# Shaping an antibody Fv against the KH domain of Era

A tryptophan sits on a β-strand of this site, offering a binder both a broad ring and a stretch of backbone for hydrogen bonding. It belongs to the type-2 KH domain of the GTPase Era from *Xanthomonas oryzae* pv. *oryzae*. All structures here are computed, as is every judgement of whether binding rises, falls or holds; nothing is measured.

Target sequence: VREQLMRQLGEELPYATTVEIERFAEDGALLRIGAVIWVEREGQKAIVIGKGGTRLKEIGGKARLQMERLFGAKVFLETWVRVRE

Starting Fv: VH: QVQLLESGGKLVKPGGSLRLSCAASGFTFSRYPMIWIRQAPGKGLEWISYIDDDGSITIYADSLMGRFTISRDNAKNSLYLQMNSLRTEDTAVYYCARPGGPGDWGGNILAPLDHWGQGTLVTVSS VL: DIVMTQSPLSLPVTPGEPASISCRSSQSLEDDYDQDWLEWYLQKPGQSPQLLIYLLDIRFSGVPDRFSGSGSGTDFTLKISRVEAEDAGVYYCMQNLIFPRTFGGGTKVEIK

Structure prediction before any mutation:
């Protein structure tokens, strides 16, 4: 399950990123999924987030819809972008 | 317990400068972006400025016309708002707020404002 | 900027009765992935605002289930199924689709 989630989110990300799933929990009929997007440099963080968060919305939205199809349930997807040391 | 505490609000004359502070505790401050929101007396809420978790991205409301600067010091768990060229229309209660989610996982630019400070009053008057 | 318009401006409510607050946006808050980026906040008398609902209809932790959000596109509603005295205050909607984030003008809920 965790590998499938990482693959789905990773397909929406630019080159040289990695994804870790930090939370997977049921909250009634809702699946709560938390993911960290690791980038190597500050410049890549800005690209993933996009102006005003627009790129992050796109990445999260596409991934959320794919996860909903996979699980047959409503999904709340939270994403964090962090730079590797 | 997550806490945000603003300070530095006071009476200033038009054209003056003032620096507001927001002290954070009870969470890993460096994992969260922060924002400032203000509320003029008897009025609604106005978003002012955003700063990312490491300070690399800042966004300002156009209405500020470049007069305000948001900054943070993650080593001191502190958020700041430097206000210059103050005008009477800047009179408001200023809140810091945290875009975040449950637990101490961190926040992001898209997160709702899950915790707010108590506010600090800035009065700009002759 | 997205303009958020709330109605009514003031809403007196008898305890135990339902309440409904409207929020309208000047453009759609729906993204390309069927998500409406609308949030609701409550400011109780003498307090700072507190989060009630985000992403249209997701209640924040600790918010009673008598609060519910609904709507789509440009028209949104916050409902309180049975108003309690502690629900008094000013309710604000906020859009989180684009910067600048913008709030509605507020709806004051008063307990009769």
């Amino acid at each position: 399950v965790r590998e499938q989630l990482m693959r789905q989110l990773g397909e929406e990300l630019p080159y040289a990123t990695t994804v870790e799933i930090e939370r997977f929990a049921e909250d009634g009929a809702l699946l709560r999924i938390g993911a960290v997007i690791w980038v190597e440099r500050e410049g890549q963080k800005a690209i993933v987030i996009g102006k005003g968060g627009t790129r992050l919305k796109e990445i999260g939205g596409k991934a959320r819809l794919q996860m909903e199809r996979l699980f047959g349930a409503k999904v709340f997807l939270e994403t964090w972008v962090r730079v590797r040391e | 317990q997550v806490q945000l505490l603003e300070s530095g609000g006071k009476l200033v004359k038009p054209g003056g400068s003032l620096r507001l502070s927001c002290a954070a505790s009870g969470f890993t401050f460096s994992r969260y972006p922060m924002i400032w929101i203000r509320q003029a007396p008897g009025k609604g809420l106005e978003w002012i400025s955003y700063i990312d978790d490491d300070g690399s991205i800042t966004i300002y409301a156009d209405s500020l016309m470049g007069r305000f600067t948001i900054s943070r010091d993650n080593a001191k768990n502190s958020l700041y708002l430097q206000m210059n060229s103050l005008r009477t229309e800047d009179t408001a209660v200023y809140y810091c707020a945290r875009p975040g989610g449950p637990g101490d996982w961190g926040g992001n630019i898209l997160a709702p404002l899950d915790h707010w400070g108590q506010g600090t009053l800035v009065t700009v008057s002759s | 900027d997205i303009v958020m318009t709330q109605s009514p401006l003031s809403l007196p409510v008898t305890p135990g009765e339902p309440a409904s607050i409207s929020c309208r946006s000047s453009q759609s808050l729906e993204d390309d992935y069927d998500q409406d980026w609308l949030e609701w906040y409550l400011q109780k008398p003498g307090q700072s605002p507190q989060l009630l609902i985000y992403l249209l209809d997701i209640r924040f932790s600790g918010v009673p289930d008598r609060f519910s959000g609904s709507g789509s596109g440009t028209d949104f509603t916050l409902k309180i199924s049975r108003v309690e005295a502690e629900d008094a205050g000013v309710y604000y909607c906020m859009q989180n689709l684009i910067f600048p984030r913008t709030f509605g003008g507020g709806t004051k809920v008063e307990i009769k």

Binder residues carry the prefix VH or VL and are numbered sequentially along each chain; residues without a prefix are the target's. Each round edits the parent sequence, the best design so far.

## The light chain and the CDR-H2 aspartates

Under VL Q35E+W37Y, both in CDR-L1, predicted affinity goes down. VL Glu35 forms a salt bridge with Arg64, which the glutamine only grazed, and VL Tyr37 still lies against Lys57. However, VL Asn96 loses its backbone hydrogen bond to Lys57, and VH Trp105 leaves Glu22. The new charge pair apparently cannot offset these losses.

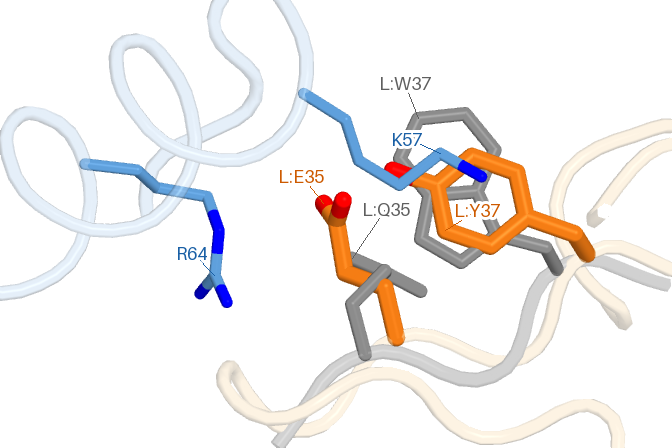
VL Q35E+W37Y beside Lys57 and Arg64, with old side chains gray, new ones orange and target residues blue. Here and below, any dashes link polar atoms that lie close in one sampled model; the description keeps to bonds found in a majority of the models.

For VH D54N+I109Y, the computed verdict is a severely impaired binder. In CDR-H2, VH Asn54 replaces repulsion from Glu42 with a hydrogen bond but gives up the salt bridge to Lys45, as does VH Asp52. In CDR-H3, VH Tyr109 covers Gly52 and Gly53 as isoleucine did, while VH Gly106 loses its backbone bond to Trp80. Pairing with Lys45 may matter more than relieving the repulsion.

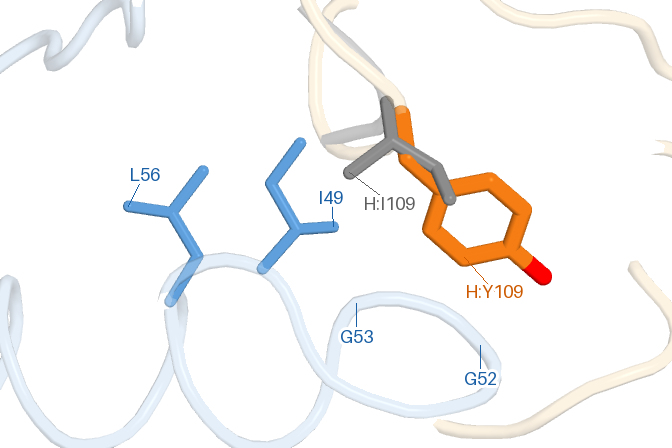
VH I109Y beside Ile49, Gly52, Gly53 and Leu56.

With VL W37M+L55D, the binder is expected to bind far less tightly. No reliable pose emerges, so the new contacts are unknown. Plausibly, Lys57 misses the broad indole, and an aspartate in CDR-L2 is a poor substitute for leucine against nonpolar Phe76.

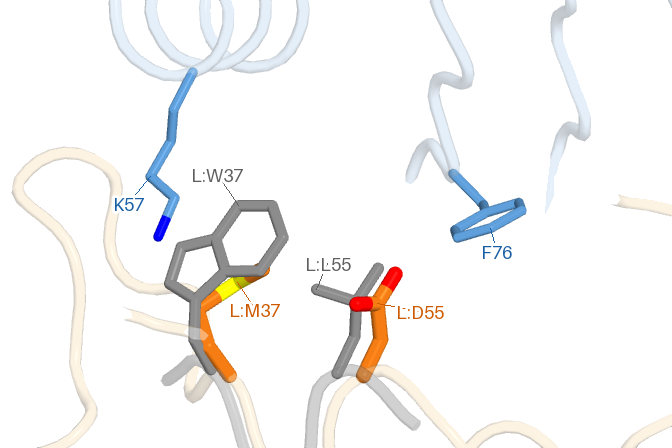
VL W37M+L55D with Lys57 and Phe76.

The VH R31K+D53N+D54E+G107H variant is predicted to show weaker binding than the parent sequence. VH Lys31, in CDR-H1, escapes the arginine's repulsion from Arg82, and VH His107 reaches Ile49. Yet VH Asn53 keeps only a hydrogen bond to Lys45, and VH Glu54 abandons that lysine while staying near Glu42. Weakened charge pairing is again a likely cost.

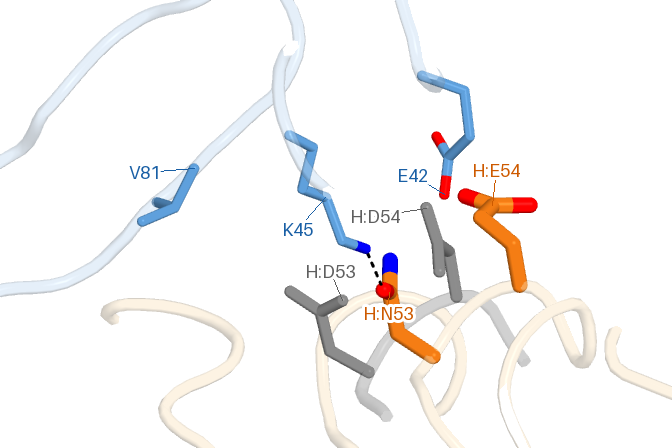
VH D53N+D54E beside Glu42, Lys45 and Val81.

## CDR-H3 between the strands and the glycine loop

VH W105I+G107V weakens predicted affinity. VH Trp105 spans Glu22, Arg23, Gly34 and Trp80; the smaller isoleucine keeps Glu22 and Trp80 and adds Val36. VH Val107 gains a main-chain bond with Val81, but the VH Gly106 bond to Trp80 disappears and VH Asn108 leaves Leu56. Two β-branched residues may seat the loop less well.

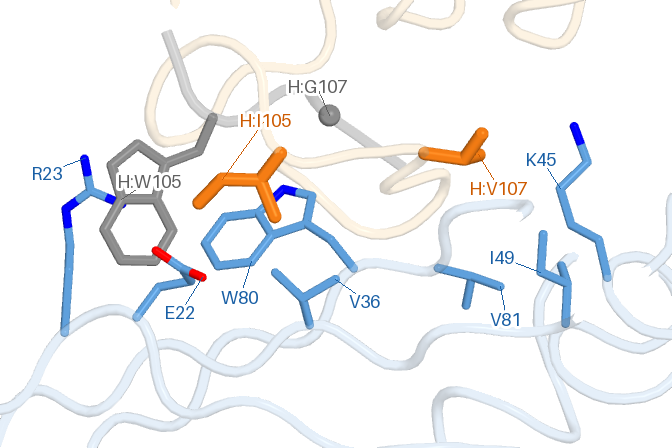
VH W105I+G107V, with the old binder laid onto the new pose, among Glu22, Arg23, Val36, Lys45, Ile49, Trp80 and Val81.

Under VH I109T + VL Y33H, modelled affinity falls sharply. VL His33 preserves the tyrosine's contacts along the helix from Glu58 to Leu65. VH Thr109, however, scarcely reaches Gly52 and Gly53, whose exposed backbone probably suits a larger nonpolar cover. VH Asp52 and VH Asp54 also lose Lys45, so the cause may not be local.

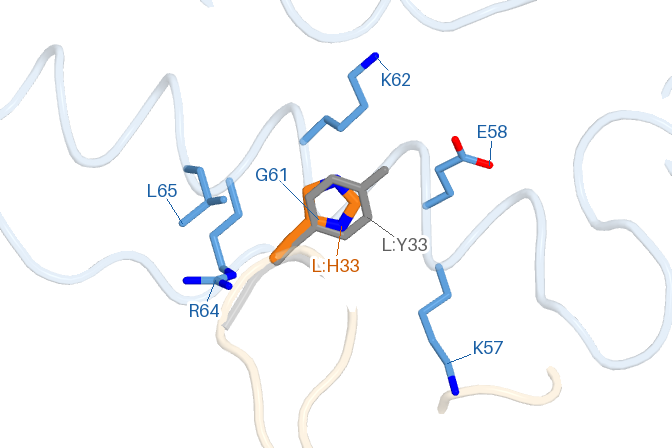
VL Y33H beside Lys57, Glu58, Gly61, Lys62, Arg64 and Leu65.

For VH D54E+S56G+I109P+L110Q, the computed verdict is an impaired binder. VH Pro109 shifts from Gly52 toward Ile49, and VH Gln110 keeps the leucine's packing while bonding to the Gly53 backbone. VH Gly56 drops a marginal contact with Glu42. The likelier problem is that neither VH Glu54 nor VH Asp52 pairs with Lys45.

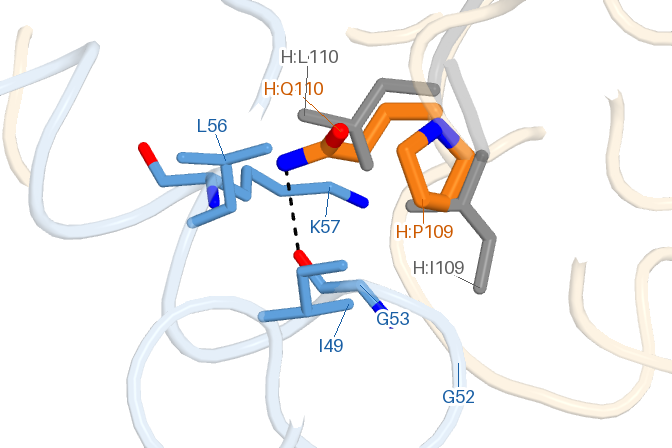
VH I109P+L110Q beside Ile49, Gly52, Gly53, Leu56 and Lys57.

With VH G103D + VL F99Y, the binder is expected to bind more tightly. Where glycine made no lasting contact, VH Asp103 lies against Arg23 and forms a salt bridge. In CDR-L3, VL Tyr99 covers Gly52 as phenylalanine did, and VL Gln35 settles against Arg64. The charge pair is the likeliest reason, though untested alone. Both edits are carried forward.

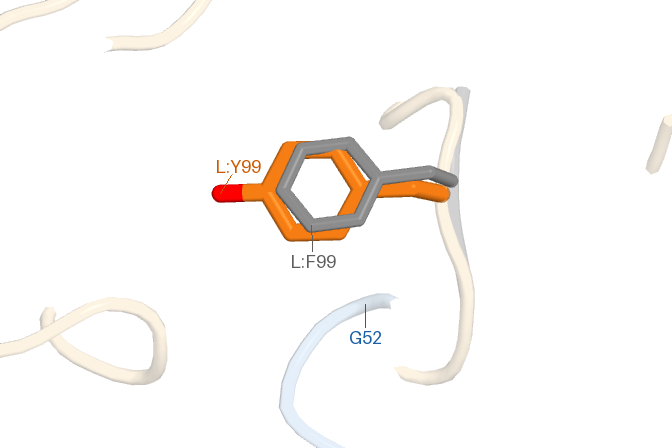
VL F99Y beside Gly52.

The VH L110N+A111S variant is predicted to show stronger binding than the parent sequence. VH Asn110 gives up the leucine's contact with Leu56 but hydrogen-bonds to Lys57 and the Gly53 backbone, suggesting that an amide suits this polar spot. VH Ser111 has no steady partner, while VH Ser56 gains a bond to Glu42. Both edits are kept.

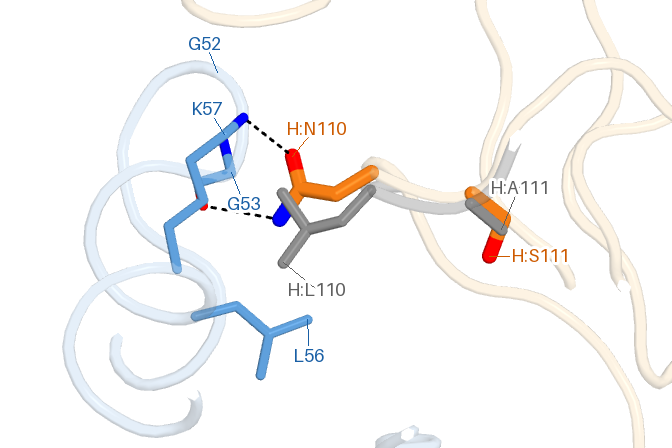
VH L110N+A111S beside Gly52, Gly53, Leu56 and Lys57.

## CDR-L3 and Lys57

VL L97F+I98E leaves predicted affinity essentially as it is. VL Phe97 hydrogen-bonds to Lys57 through its backbone, as leucine did, so the side chain probably matters little. VL Glu98 only brushes that lysine, and VH Asn110 loses its bond to it. Neither edit is adopted.

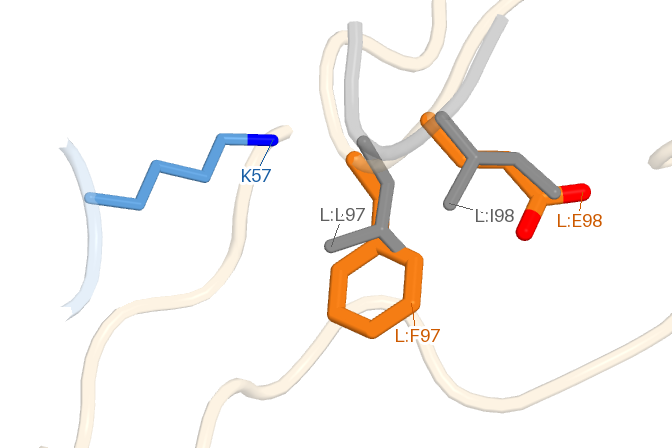
VL L97F+I98E beside Lys57.

Under VL D57S+L97F, computed affinity holds about steady. VL position 57, in CDR-L2, has no lasting target contact as either aspartate or serine, and the VL Phe97 backbone bond persists. The parent sequence stands.

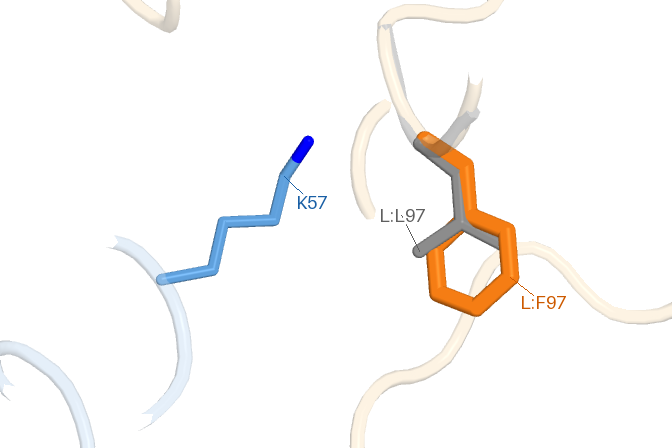
VL L97F beside Lys57.

For VH P99N + VL D57S+L97F+I98E, the computed verdict is an improved binder. VH Asn99 makes no steady contact, and the VL edits behave as before. Elsewhere, VH Pro102 settles on Phe76 and Glu78 and VH Asp53 forms a salt bridge with Arg82, although VL Leu55 leaves Phe76 and the VH Asn110 bond to Lys57 lapses. Removing a proline at the base of CDR-H3 may let the loop reseat, but the VL edits could also contribute in combination. All four are carried forward.

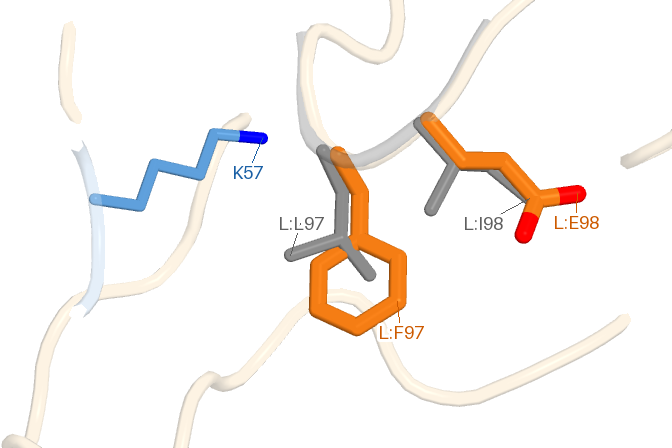
VL L97F+I98E beside Lys57.

## The CDR-H3 tip and the light-chain periphery

With VH D103E+W105S+G106M+N108S, the binder is expected to bind less tightly. VH Met106 takes over the surface that VH Trp105 covered, and VH Asp104 inherits the Arg23 salt bridge, leaving VH Glu103 with a backbone bond. VH Ser108 falls short of the asparagine's hold on Leu56 and Thr79, and VH Pro102 loses Phe76 and Glu78. The substitute contacts seem to compensate only partly.

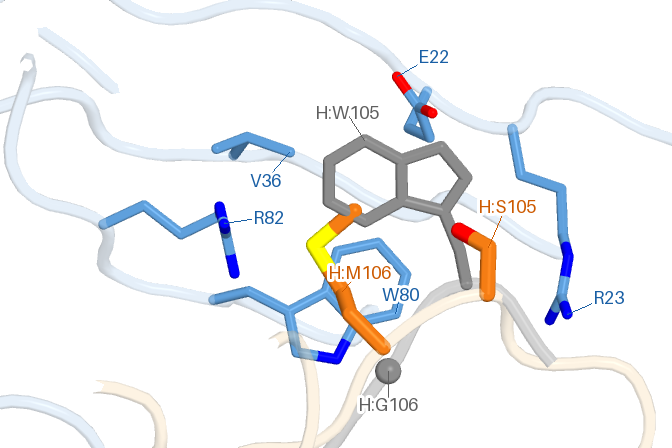
VH W105S+G106M beside Glu22, Arg23, Val36, Trp80 and Arg82.

The VH P102G+N108G+N110L + VL W37Y variant is predicted to show much weaker binding than the parent sequence. The glycines surrender the packing on Phe76, Glu78 and Leu56 and the bond to the Thr79 backbone, and may loosen the loop. VH Leu110 regains Leu56 but cannot bond to Gly53. VL Tyr37 still meets Lys57, yet once more its arrival coincides with loss of the VL Asn96 bond.

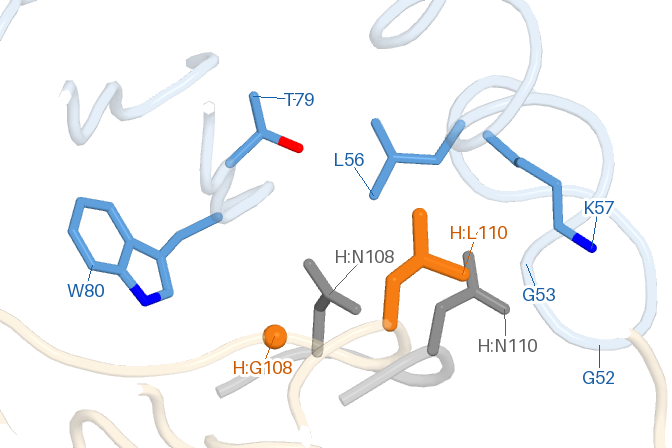
VH N108G+N110L beside Gly52, Gly53, Leu56, Lys57, Thr79 and Trp80.

VL E30L+L56A leaves predicted affinity about the same. Neither position, in CDR-L1 and CDR-L2 respectively, engages the target before or after, and a new contact between VH Ile57 and Ile49 brings no evident benefit. The edits are not kept.

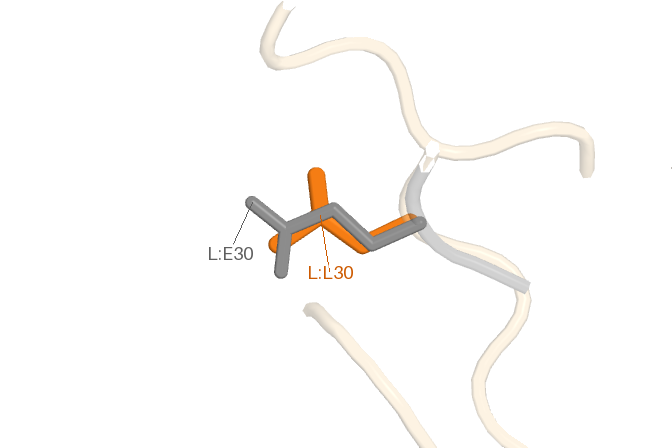
VL E30L, with no target residue close enough to be drawn.

## The assembled interface

The best design carries VH P99N+G103D+L110N+A111S and VL D57S+L97F+I98E+F99Y. Its modelled interface is confident, and it is predicted to bind far better than the starting Fv.

Final sequence: VH: QVQLLESGGKLVKPGGSLRLSCAASGFTFSRYPMIWIRQAPGKGLEWISYIDDDGSITIYADSLMGRFTISRDNAKNSLYLQMNSLRTEDTAVYYCARNGGPDDWGGNINSPLDHWGQGTLVTVSS VL: DIVMTQSPLSLPVTPGEPASISCRSSQSLEDDYDQDWLEWYLQKPGQSPQLLIYLLSIRFSGVPDRFSGSGSGTDFTLKISRVEAEDAGVYYCMQNFEYPRTFGGGTKVEIK

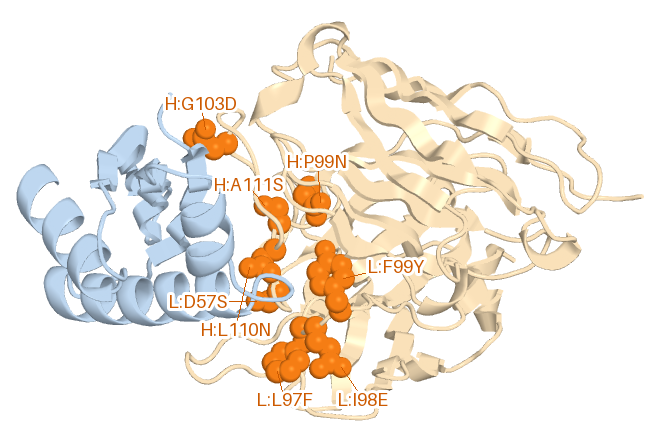
The final complex, with the target pale blue, the binder pale orange and side chains that differ from the start as orange spheres.

## What the target wants

Because edits came in groups, single-position preferences remain inferences. The predictions favor acidic partners for the target's basic residues: aspartates at VH 52, 53 and 54 around Lys45, with VH Asp53 also reaching Arg82, and aspartate at VH 103 for Arg23.

On the strands, they favor tryptophan at VH 105 against Trp80, glycine at VH 106 bonding to its backbone, proline at VH 102 on Phe76, and asparagine at VH 108 for the Thr79 backbone. The glycine loop suits isoleucine at VH 109, asparagine at VH 110 and an aromatic ring at VL 99. Along the helix, VL Tyr33 and VL Trp37 supply flat surfaces, while the backbone of VL 96 and 97 holds Lys57. VL 30, 56, 57, 97 and 98 appear tolerant of side-chain changes.

The predictions argue against neutralizing or lengthening the CDR-H2 aspartates, replacing either interface tryptophan, shortening VH Asn108, exchanging VH Ile109, or placing a charge against Phe76. A new contact seldom appears worthwhile when it disturbs the existing pairing with Lys45 or the backbone hydrogen bonds.